The binder covers a surface of the putative sugar diacid recognition domain-containing protein from Bacillales that runs from an acidic helix near the N-terminus, across a hydrophobic patch of strands, to a set of largely polar loops.

Target sequence: MHITEELAYPIIEKLKTIVHYNINIMNESGVIVASTDSTRINQVHEGALYVLKQKSSLIIFENDLDKYHGSKEGINLPIEFMGEIIGVVGVTGSPWNWISL

Starting antibody Fv: VH: DVQLQESGPSLVKPSQTLSLTCSVTGDVDSIDFLSWIRKFPGNRLEYMGYVSRLGRTGYNPSLKSRISITRDTSKNQYYLDLNSVTTEDTATYYCANGALDYWGQGTLVTVSA VL: DIVLTQSPATLSVTPGNSVSLSCRASQSVSSSVHWYQQKSHESPRLLIKAASTLESGIPSRFSGSGSGTDFTLSINSVETEDFGMYFCQQQYENPLTFGGGTKLEIK

Computed backbone of the complex, before any changes:
């Protein structure tokens, strides 16, 4: 199973009720297949590449922006199905706003 | 695996609409985006745009007023329409999946009076 | 638009020797550069994705490196089947753009 646009947009709609930041869904190649910001679609997301390679979540702080050239602050989480990482969900925004909650 | 093949006219007159079809066979459900790319004389490649599984599109701003990319899921076909062509639109046109790892063979379209 | 400048424009090489092809971006594109080979009368073939990931089925003599603005495609021990055009392409920012290409030819 892999993340498709049909699966991704329902995920975005649910997450929009919880968070008020841009949401990206990336496939197993790190390509954004769905987004609340349509200008991001079809771009490679470097944070997603890290999550896919390391099989772990990634939180990008302002001090990390030099390490992840062109990435924005945010949280990137793997999407798992039956023990396999099939994609990545990312939320753009300062992680300090999430962590202090 | 997925296979892509372009088809359409090889000659189009200036001011007309260039219309091409990309036919997809094999693992047709694996396509997230269908992209159109063209190669001009002199080996310059230009990404034209895409259409997604749900029909969302993204176009190169240089073509936005002239380009339309659509799909017919019942036929596994994707379409490129480029309006108001000039001789500068003479190129080899390719369709490719969104990862650009599967490409059609390309079709040369000449725009000439 | 992000401009990708490839050099050299033409590279003549004797089979068995190794070569490096350069791609330089007009602004940082992170690691979001892909490399393609196009032989005469064929469509482009993906070799390297995301700067350094070898595509399945591509011989291990091909490798890629770089991030930011400077990217390199390396071919160790060039074989006669490797001659043709090589293009880099960025997928960092829309519209997606390609480099002007490097022609690899037999010396």
């Amino acid at each position: 199973m892999h993340i498709t646009e049909e699966l991704a947009y329902p995920i975005i709609e649910k997450l929009k009720t919880i968070v008020h930041y841009n949401i990206n869904i990336m496939n197993e190649s790190g390509v954004i297949v769905a987004s609340t910001d349509s200008t991001r679609i079809n771009q490679v997301h470097e944070g997603a590449l890290y999550v896919l390679k390391q099989k772990s979540s990634l939180i990008i702080f302002e001090n990390d922006l030099d390490k992840y050239h062109g990435s924005k602050e945010g949280i990137n989480l793997p999407i798992e199905f039956m023990g396999e990482i099939i994609g990545v969900v990312g939320v753009t925004g300062s992680p300090w706003n999430w962590i202090s909650l | 695996d997925v296979q892509l093949q372009e088809s359409g006219p090889s000659l189009v007159k200036p001011s007309q609409t260039l219309s091409l079809t990309c036919s997809v066979t094999g693992d047709v459900d694996s396509i997230d985006f269908l992209s159109w790319i063209r190669k001009f004389p002199g080996n310059r490649l230009e990404y034209m745009g895409y259409v997604s599984r749900l029909g969302r599109t993204g176009y190169n701003p240089s073509l936005k007023s002239r380009i339309s990319i659509t799909r017919d899921t019942s036929k596994n076909q994707y379409y490129l329409d480029l309006n108001s062509v000039t001789t500068e639109d003479t190129a080899t046109y390719y369709c490719a999946n969104g990862a650009l790892d599967y490409w059609g063979q390309g079709t040369l379209v000449t725009v000439s009076a | 638009d992000i401009v990708l400048t490839q050099s050299p424009a033409t590279l003549s090489v004797t089979p068995g020797n190794s070569v490096s092809l350069s791609c330089r971006a007009s602004q940082s594109v992170s690691s979001s550069v892909h490399w393609y080979q196009q032989k005469s009368h064929e469509s482009p073939r993906l070799l390297i994705k995301a700067a350094s990931t070898l595509e399945s089925g591509i011989p291990s003599r091909f490798s890629g490196s770089g991030s930011g603005t400077d990217f390199t495609l390396s071919i160790n021990s060039v074989e006669t089947e490797d001659f043709g055009m090589y293009f880099c392409q960025q997928q960092y920012e829309n519209p997606l753009t390609f480099g002007g290409g490097t022609k690899l030819e037999i010396k």

Nothing here comes from a binding measurement: every structure and outcome is a computed prediction. Binder residues carry H: for the heavy chain or L: for the light chain, and target residues have no prefix. Numbering is sequential along each chain, rather than following an antibody scheme.

At the start, CDR-H2 faces the helix at E5, E6 and Y9, while CDR-H1 lies over N27, V33, I41 and N42. The light chain covers T39, the stretch from I41 to V44, E46, H69 and G70. Each mutant is built on, and compared with, the best design so far, called the incumbent.

## Mutant 1: L:S32I + L:T53I

The predicted effect of L:S32I + L:T53I on binding is strongly favorable. In CDR-L1, serine 32 rests against V44 alone, whereas isoleucine reaches E46 too. Position 53, in CDR-L2, makes no lasting contact with either side chain. Nearby, H:F33 gains V31, and L:Y92 and L:N94 form backbone hydrogen bonds to Q43. Better hydrophobic cover of V44 is a plausible cause, though neither mutation is tested alone. Both carry forward into the new incumbent.

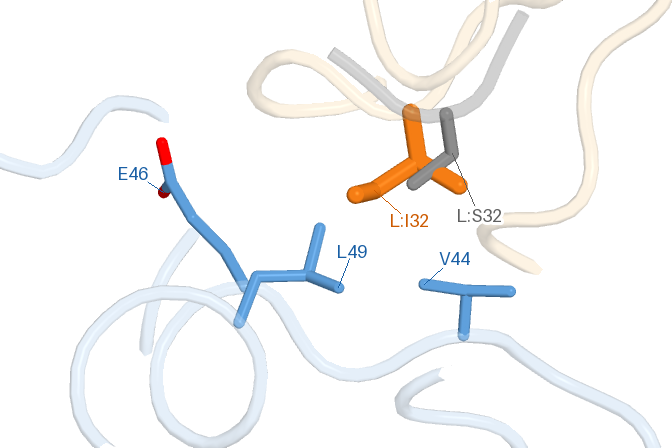
L:S32I with target V44, E46 and L49; in the close-ups, the old side chain is gray, the new one orange and the target's residues blue. Here and below, any dashes link polar atoms that lie close in one sampled model; a bond that most other predictions lack is treated as absent in the text.

## Mutant 2: H:Y50L + H:R56L

If H:Y50L + H:R56L is introduced, the computed verdict for binding is severe impairment. In the incumbent's CDR-H2, H:Y50 lies against I41 and N42, and H:R56 forms a salt bridge with E5 while leaning on Y9. Leucine offers neither a broad ring nor a charge. The mutant cannot be placed reliably on the target, so its contacts are unknown.

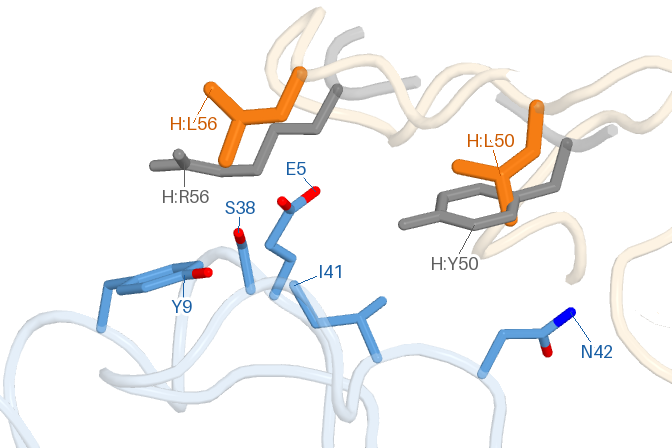
H:Y50L and H:R56L with target E5, Y9, I41 and N42.

## Mutant 3: H:L54P + L:Y92F

Checked in silico, H:L54P + L:Y92F looks like a major downgrade. Proline has no amide hydrogen, and position 54 loses its backbone hydrogen bond to E5, along with its contact with E6. Neighboring H:R53 also loses its backbone bond to E5 and some packing. In CDR-L3, phenylalanine still touches G70 but lacks the hydroxyl that bonds to its backbone. Either loss could contribute.

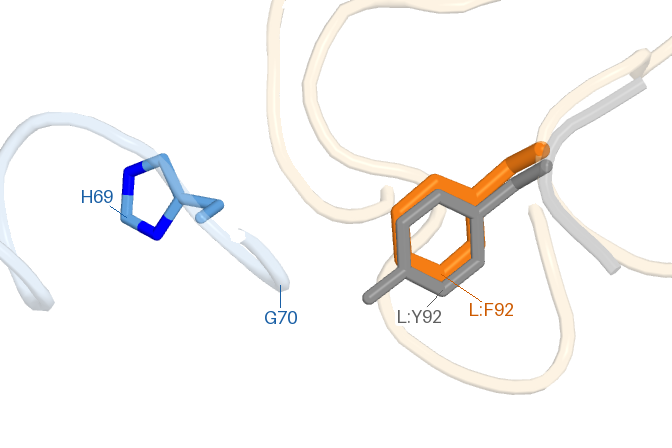
L:Y92F with target H69 and G70.

## Mutant 4: H:R53I + H:R56Q

For the H:R53I + H:R56Q variant, predicted binding deteriorates sharply. Isoleucine keeps the T4 contact and the backbone bond to E5 but gives up the salt bridge with E6. Glutamine hydrogen-bonds to Y9 but gives up the salt bridge with E5. The light chain's backbone bonds to Q43 also disappear. Neutral side chains seem to be poor partners for this acidic helix.

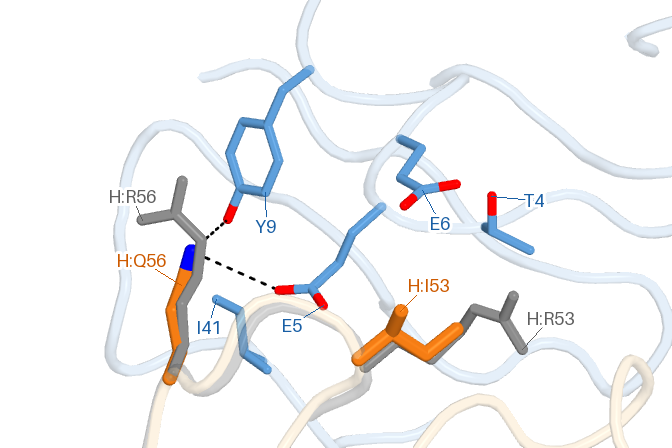
H:R53I and H:R56Q with target T4, E5, E6 and Y9.

## Mutant 5: H:S52Q + H:L54V

The modelled effect of H:S52Q + H:L54V on binding is detrimental. Serine 52 hydrogen-bonds to E5; the longer glutamine only rests against it and bonds to the V33 backbone instead. Valine 54 still touches E5 and E6, but without the backbone bond. H:D32 and H:R53 lose some packing too. Apparently, touching E5 does not substitute for hydrogen-bonding to it.

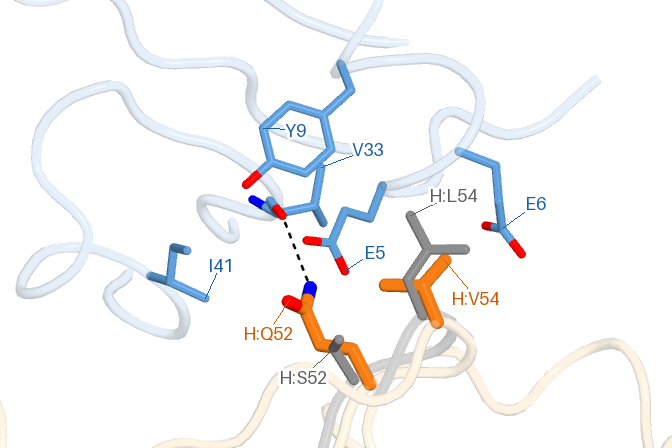
H:S52Q and H:L54V with target E5, E6 and V33.

## Mutant 6: H:L54R + L:Y92K

With H:L54R + L:Y92K, the expected verdict is impaired binding. Arginine keeps leucine's contacts with E5 and E6 but forms no salt bridge. Lysine preserves the contacts with G70, while the backbone bonds from L:92 and L:N94 to Q43 vanish. The tyrosine ring may help hold CDR-L3 in shape, and extra positive charge near the helix is evidently no guarantee of a gain.

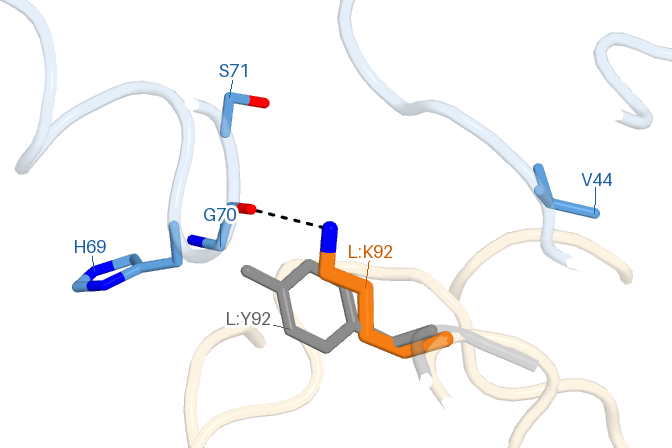
L:Y92K with target V44, H69 and G70.

## Mutant 7: H:F33L + H:G98A

In silico, H:F33L + H:G98A looks like an upgrade. Phenylalanine 33 spans V31, I32, V33, I41 and N42, and leucine keeps only the last two. In CDR-H3, glycine merely grazes N42, whereas alanine's methyl group takes over the contact with V31. H:R53 now packs against E5, and L:N94 hydrogen-bonds to N42. Sharing the hydrophobic patch between two modest side chains may let the loops settle better. Both mutations join the incumbent.

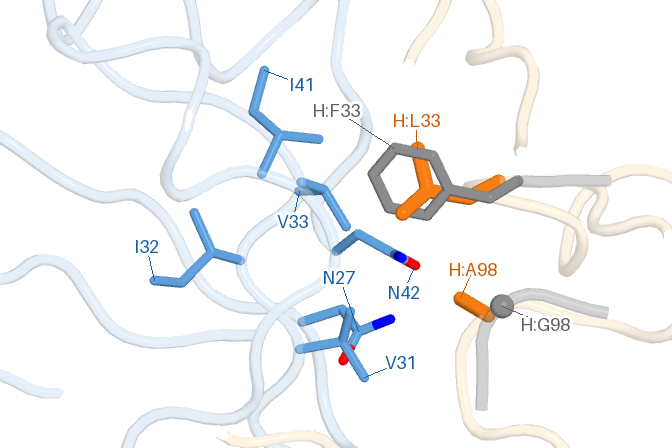
H:F33L and H:G98A with target V31, V33, I41 and N42.

## Mutant 8: L:S52D + L:E93N

For the L:S52D + L:E93N variant, computed binding is essentially unchanged. Light-chain position 52 has no stable contact before or after. Asparagine 93 turns glutamate's glancing contact with Q43 into a hydrogen bond, perhaps worth little because water can satisfy the same groups. The incumbent stays.

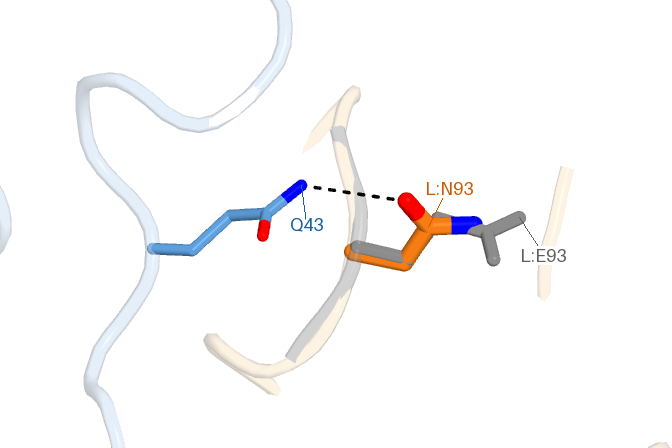
L:E93N with target Q43.

## Mutant 9: H:D32L + L:A50R

The predicted effect of H:D32L + L:A50R on binding is unfavorable. Aspartate 32 hydrogen-bonds to N27 and rests on V33; leucine cannot make that bond and only skims the area. Arginine in CDR-L2 reaches L49, which alanine hardly meets, and L:Q91 gains a bond to N42. However, L:S30 lets go of H69 and L:I32 of E46, so the cost could lie in either chain.

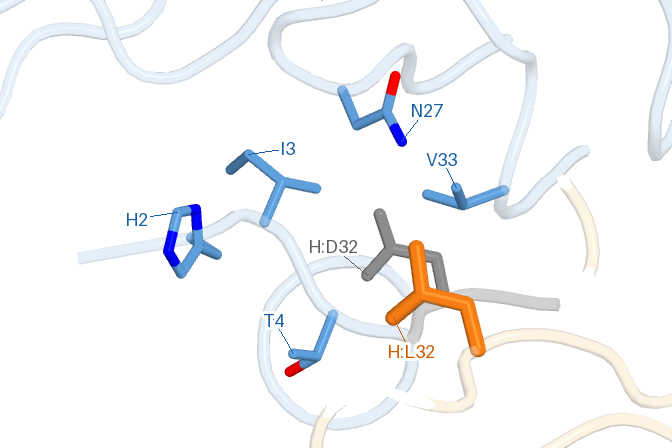
H:D32L with target I3, T4, N27 and V33.

## Mutant 10: H:D32N + L:S30G

If H:D32N + L:S30G is introduced, the modelled verdict is no real change. Asparagine keeps the N27 bond and adds one to the I3 backbone, while other CDR-H1 residues engage target H2. Glycine forfeits serine's hydrogen bonds to E46 and H69, and L:Y92 loses its bond to G70. Gains and losses may cancel, leaving the incumbent in place.

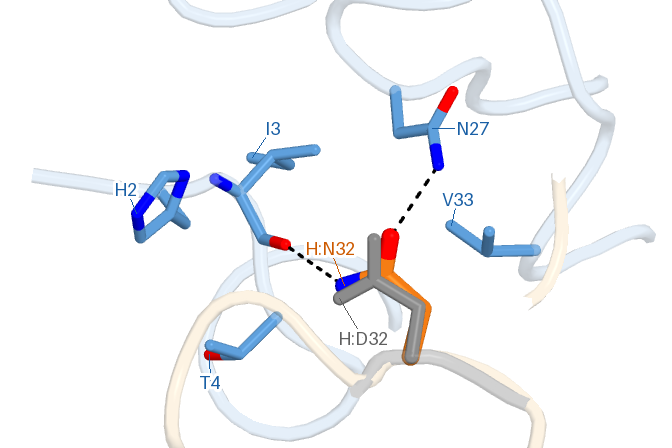
H:D32N with target I3, N27 and V33.

## Mutant 11: H:D29L + L:E93N

Checked computationally, H:D29L + L:E93N looks like a wash. Position 29 loses its backbone bond to target H2, but H:D27 picks up that histidine. L:N93 again bonds to Q43, and H:R53 loses packing along the helix. This edge of the interface appears able to swap partners cheaply. Neither mutation is kept.

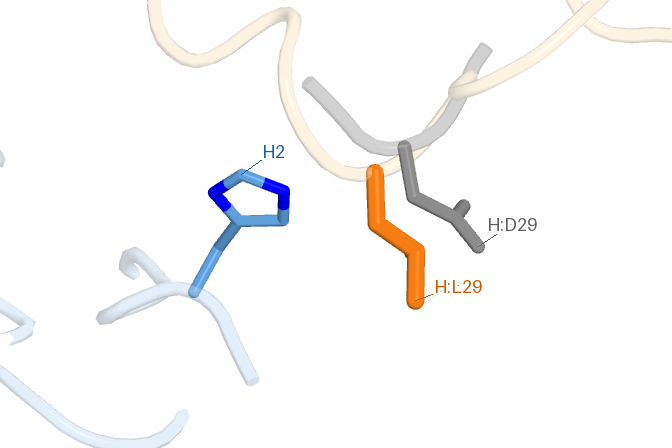
H:D29L with target H2.

## Mutant 12: H:L33F + L:S31V

For the H:L33F + L:S31V variant, binding is predicted to deteriorate. The restored phenylalanine regains V33, and valine settles against E46, which serine only brushes. Yet H:R53's packing against E5 and L:N94's bond to N42, both acquired in mutant 7, disappear. This suggests that leucine suits position 33 better alongside H:A98, although the valine may also contribute.

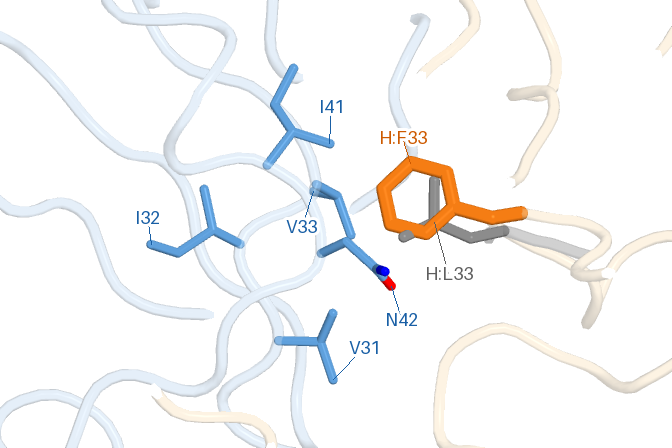
H:L33F with target V33, I41 and N42.

## Mutant 13: H:S35D + H:S52W

The computed effect of H:S35D + H:S52W on binding is strongly detrimental. Aspartate 35 hydrogen-bonds to N42, which serine scarcely reaches. Tryptophan spreads over E5, V33 and I41 but loses serine's bond to E5. The bonds from H:D32 to N27 and L:N94 to N42 also go. As in mutant 5, a larger residue at 52 may crowd the site; partly burying a new charge could cost as well.

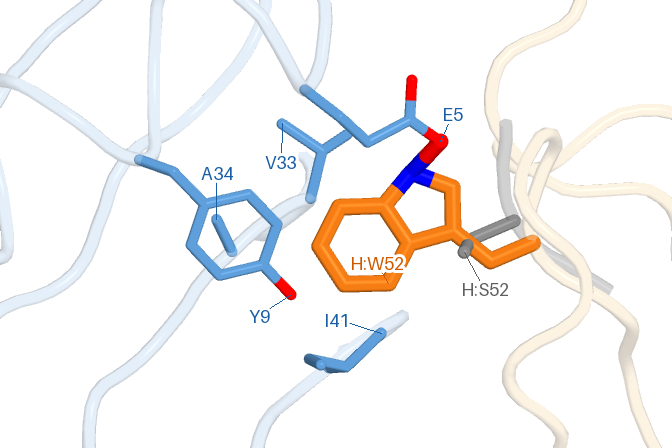
H:S52W with target E5, V33 and I41.

## Mutant 14: H:L33Y + L:N94S

With H:L33Y + L:N94S, the predicted verdict is severe impairment. Tyrosine leaves N42, keeps I41 and hydrogen-bonds to E5 and the V33 backbone. In CDR-L3, asparagine bonds to N42 and the backbones of T39 and I41, whereas the shorter serine hardly reaches the target. Losing that network is a likely cause, though the ring at 33 may share the blame.

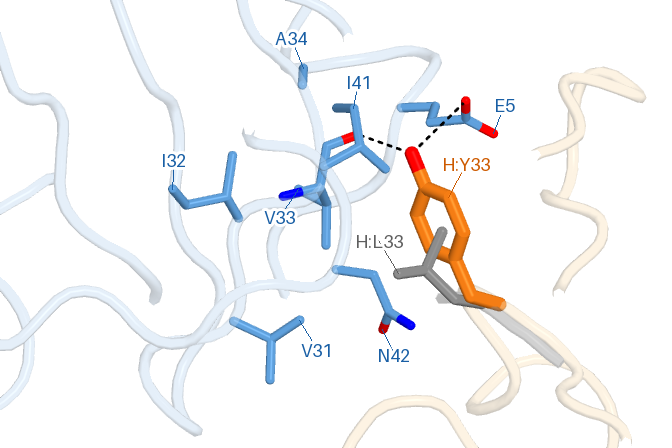
H:L33Y with target E5, V33, I41 and N42.

## Mutant 15: L:I32L + L:L96K

In silico, L:I32L + L:L96K looks like a downgrade. Leucine 32 keeps V44 but loses E46. At 96, lysine replaces a marginal contact with hydrogen bonds to N42, while L:Q91 loses its own bond to the N42 backbone. Lysine may be displacing an existing partner while paying to shed water. Extra CDR-H1 contacts with target H2 and N27 do not compensate.

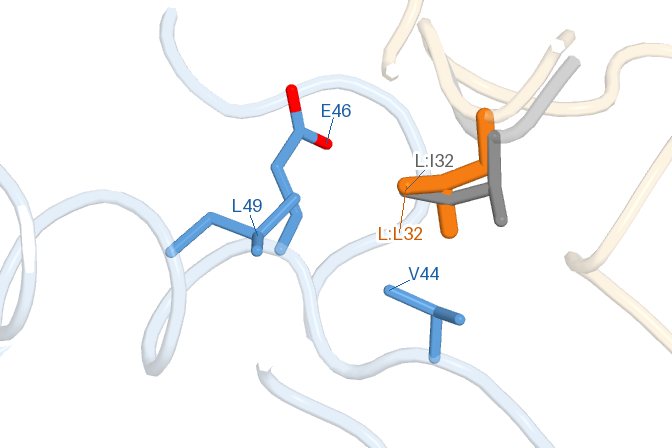
L:I32L with target V44, E46 and L49.

## Mutant 16: H:L33F + H:Y50L

For the H:L33F + H:Y50L variant, modelled binding weakens. Phenylalanine adds I32 and V33, while leucine 50 keeps N42 but loses tyrosine's contact with I41. As in mutant 12, H:R53 packs less against E5 and L:N94 loses its bond to N42. Moving the ring from position 50 to 33 seems to be an uneven trade.

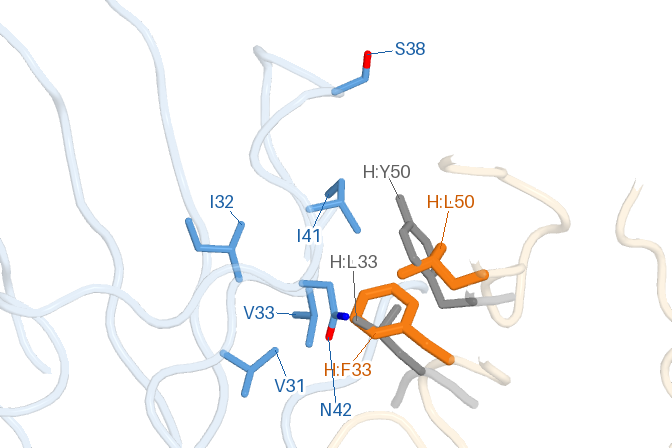
H:L33F and H:Y50L with target I32, V33, I41 and N42.

## Mutant 17: L:S30V + L:L96I

The predicted effect of L:S30V + L:L96I on binding is about neutral. Valine replaces serine's hydrogen bonds to E46 and H69 with nonpolar contact, and L:S67 steps in to bond to H69. Isoleucine 96, like leucine, only grazes N42. L:Y92 and L:N94 lose their bonds to G70 and N42 respectively, so the changes may offset one another. The incumbent stays.

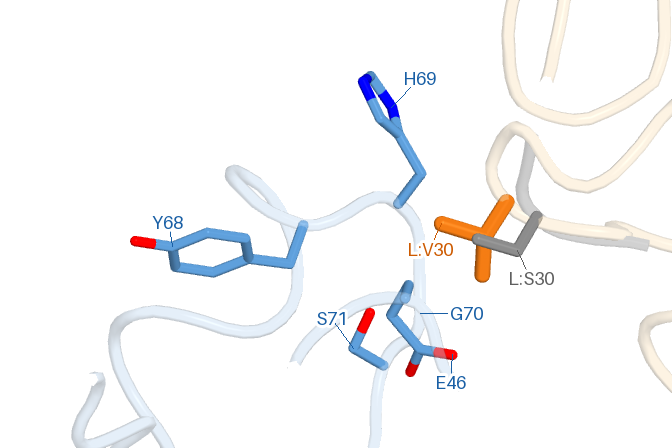
L:S30V with target E46, H69 and G70.

## What this target wants

The best design is mutant 7, carrying H:F33L + H:G98A + L:S32I + L:T53I. It is predicted to bind far better than the start, with a confidently modelled interface.

Final sequence: VH: DVQLQESGPSLVKPSQTLSLTCSVTGDVDSIDLLSWIRKFPGNRLEYMGYVSRLGRTGYNPSLKSRISITRDTSKNQYYLDLNSVTTEDTATYYCANAALDYWGQGTLVTVSA VL: DIVLTQSPATLSVTPGNSVSLSCRASQSVSSIVHWYQQKSHESPRLLIKAASILESGIPSRFSGSGSGTDFTLSINSVETEDFGMYFCQQQYENPLTFGGGTKLEIK

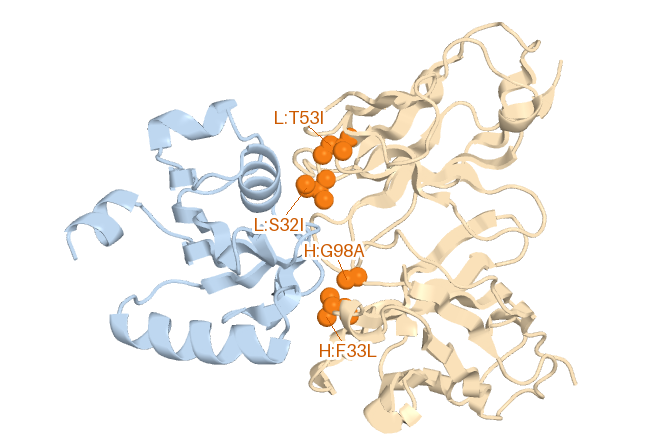
The whole final complex, with the target pale blue, the binder pale orange and the side chains that differ from the start as orange spheres.

Because the mutations come in pairs, preferences at single positions are inferences. At the acidic helix, the predictions favor arginines at H:53 and H:56 for E6 and E5, a small hydrogen-bonding serine at H:52, and leucine at H:54 with its backbone bond intact. Over V31, I41 and N42, they favor leucine at H:33, alanine at H:98 and tyrosine at H:50. N27 appears to want a polar partner at H:32, either aspartate or asparagine.

In the light chain, the predictions favor isoleucine at L:32 against V44 and E46, tyrosine at L:92 beside G70, and L:Q91 and L:N94 hydrogen-bonding along the stretch from T39 to V44. H:29, L:30, L:52 and L:93 look more tolerant.

The changes to avoid, by these predictions, are neutralizing the arginines, putting proline at H:54, enlarging H:52, returning a ring to H:33, shortening L:N94 and pushing new charges against N42. Added contacts tend not to pay when they displace existing hydrogen bonds.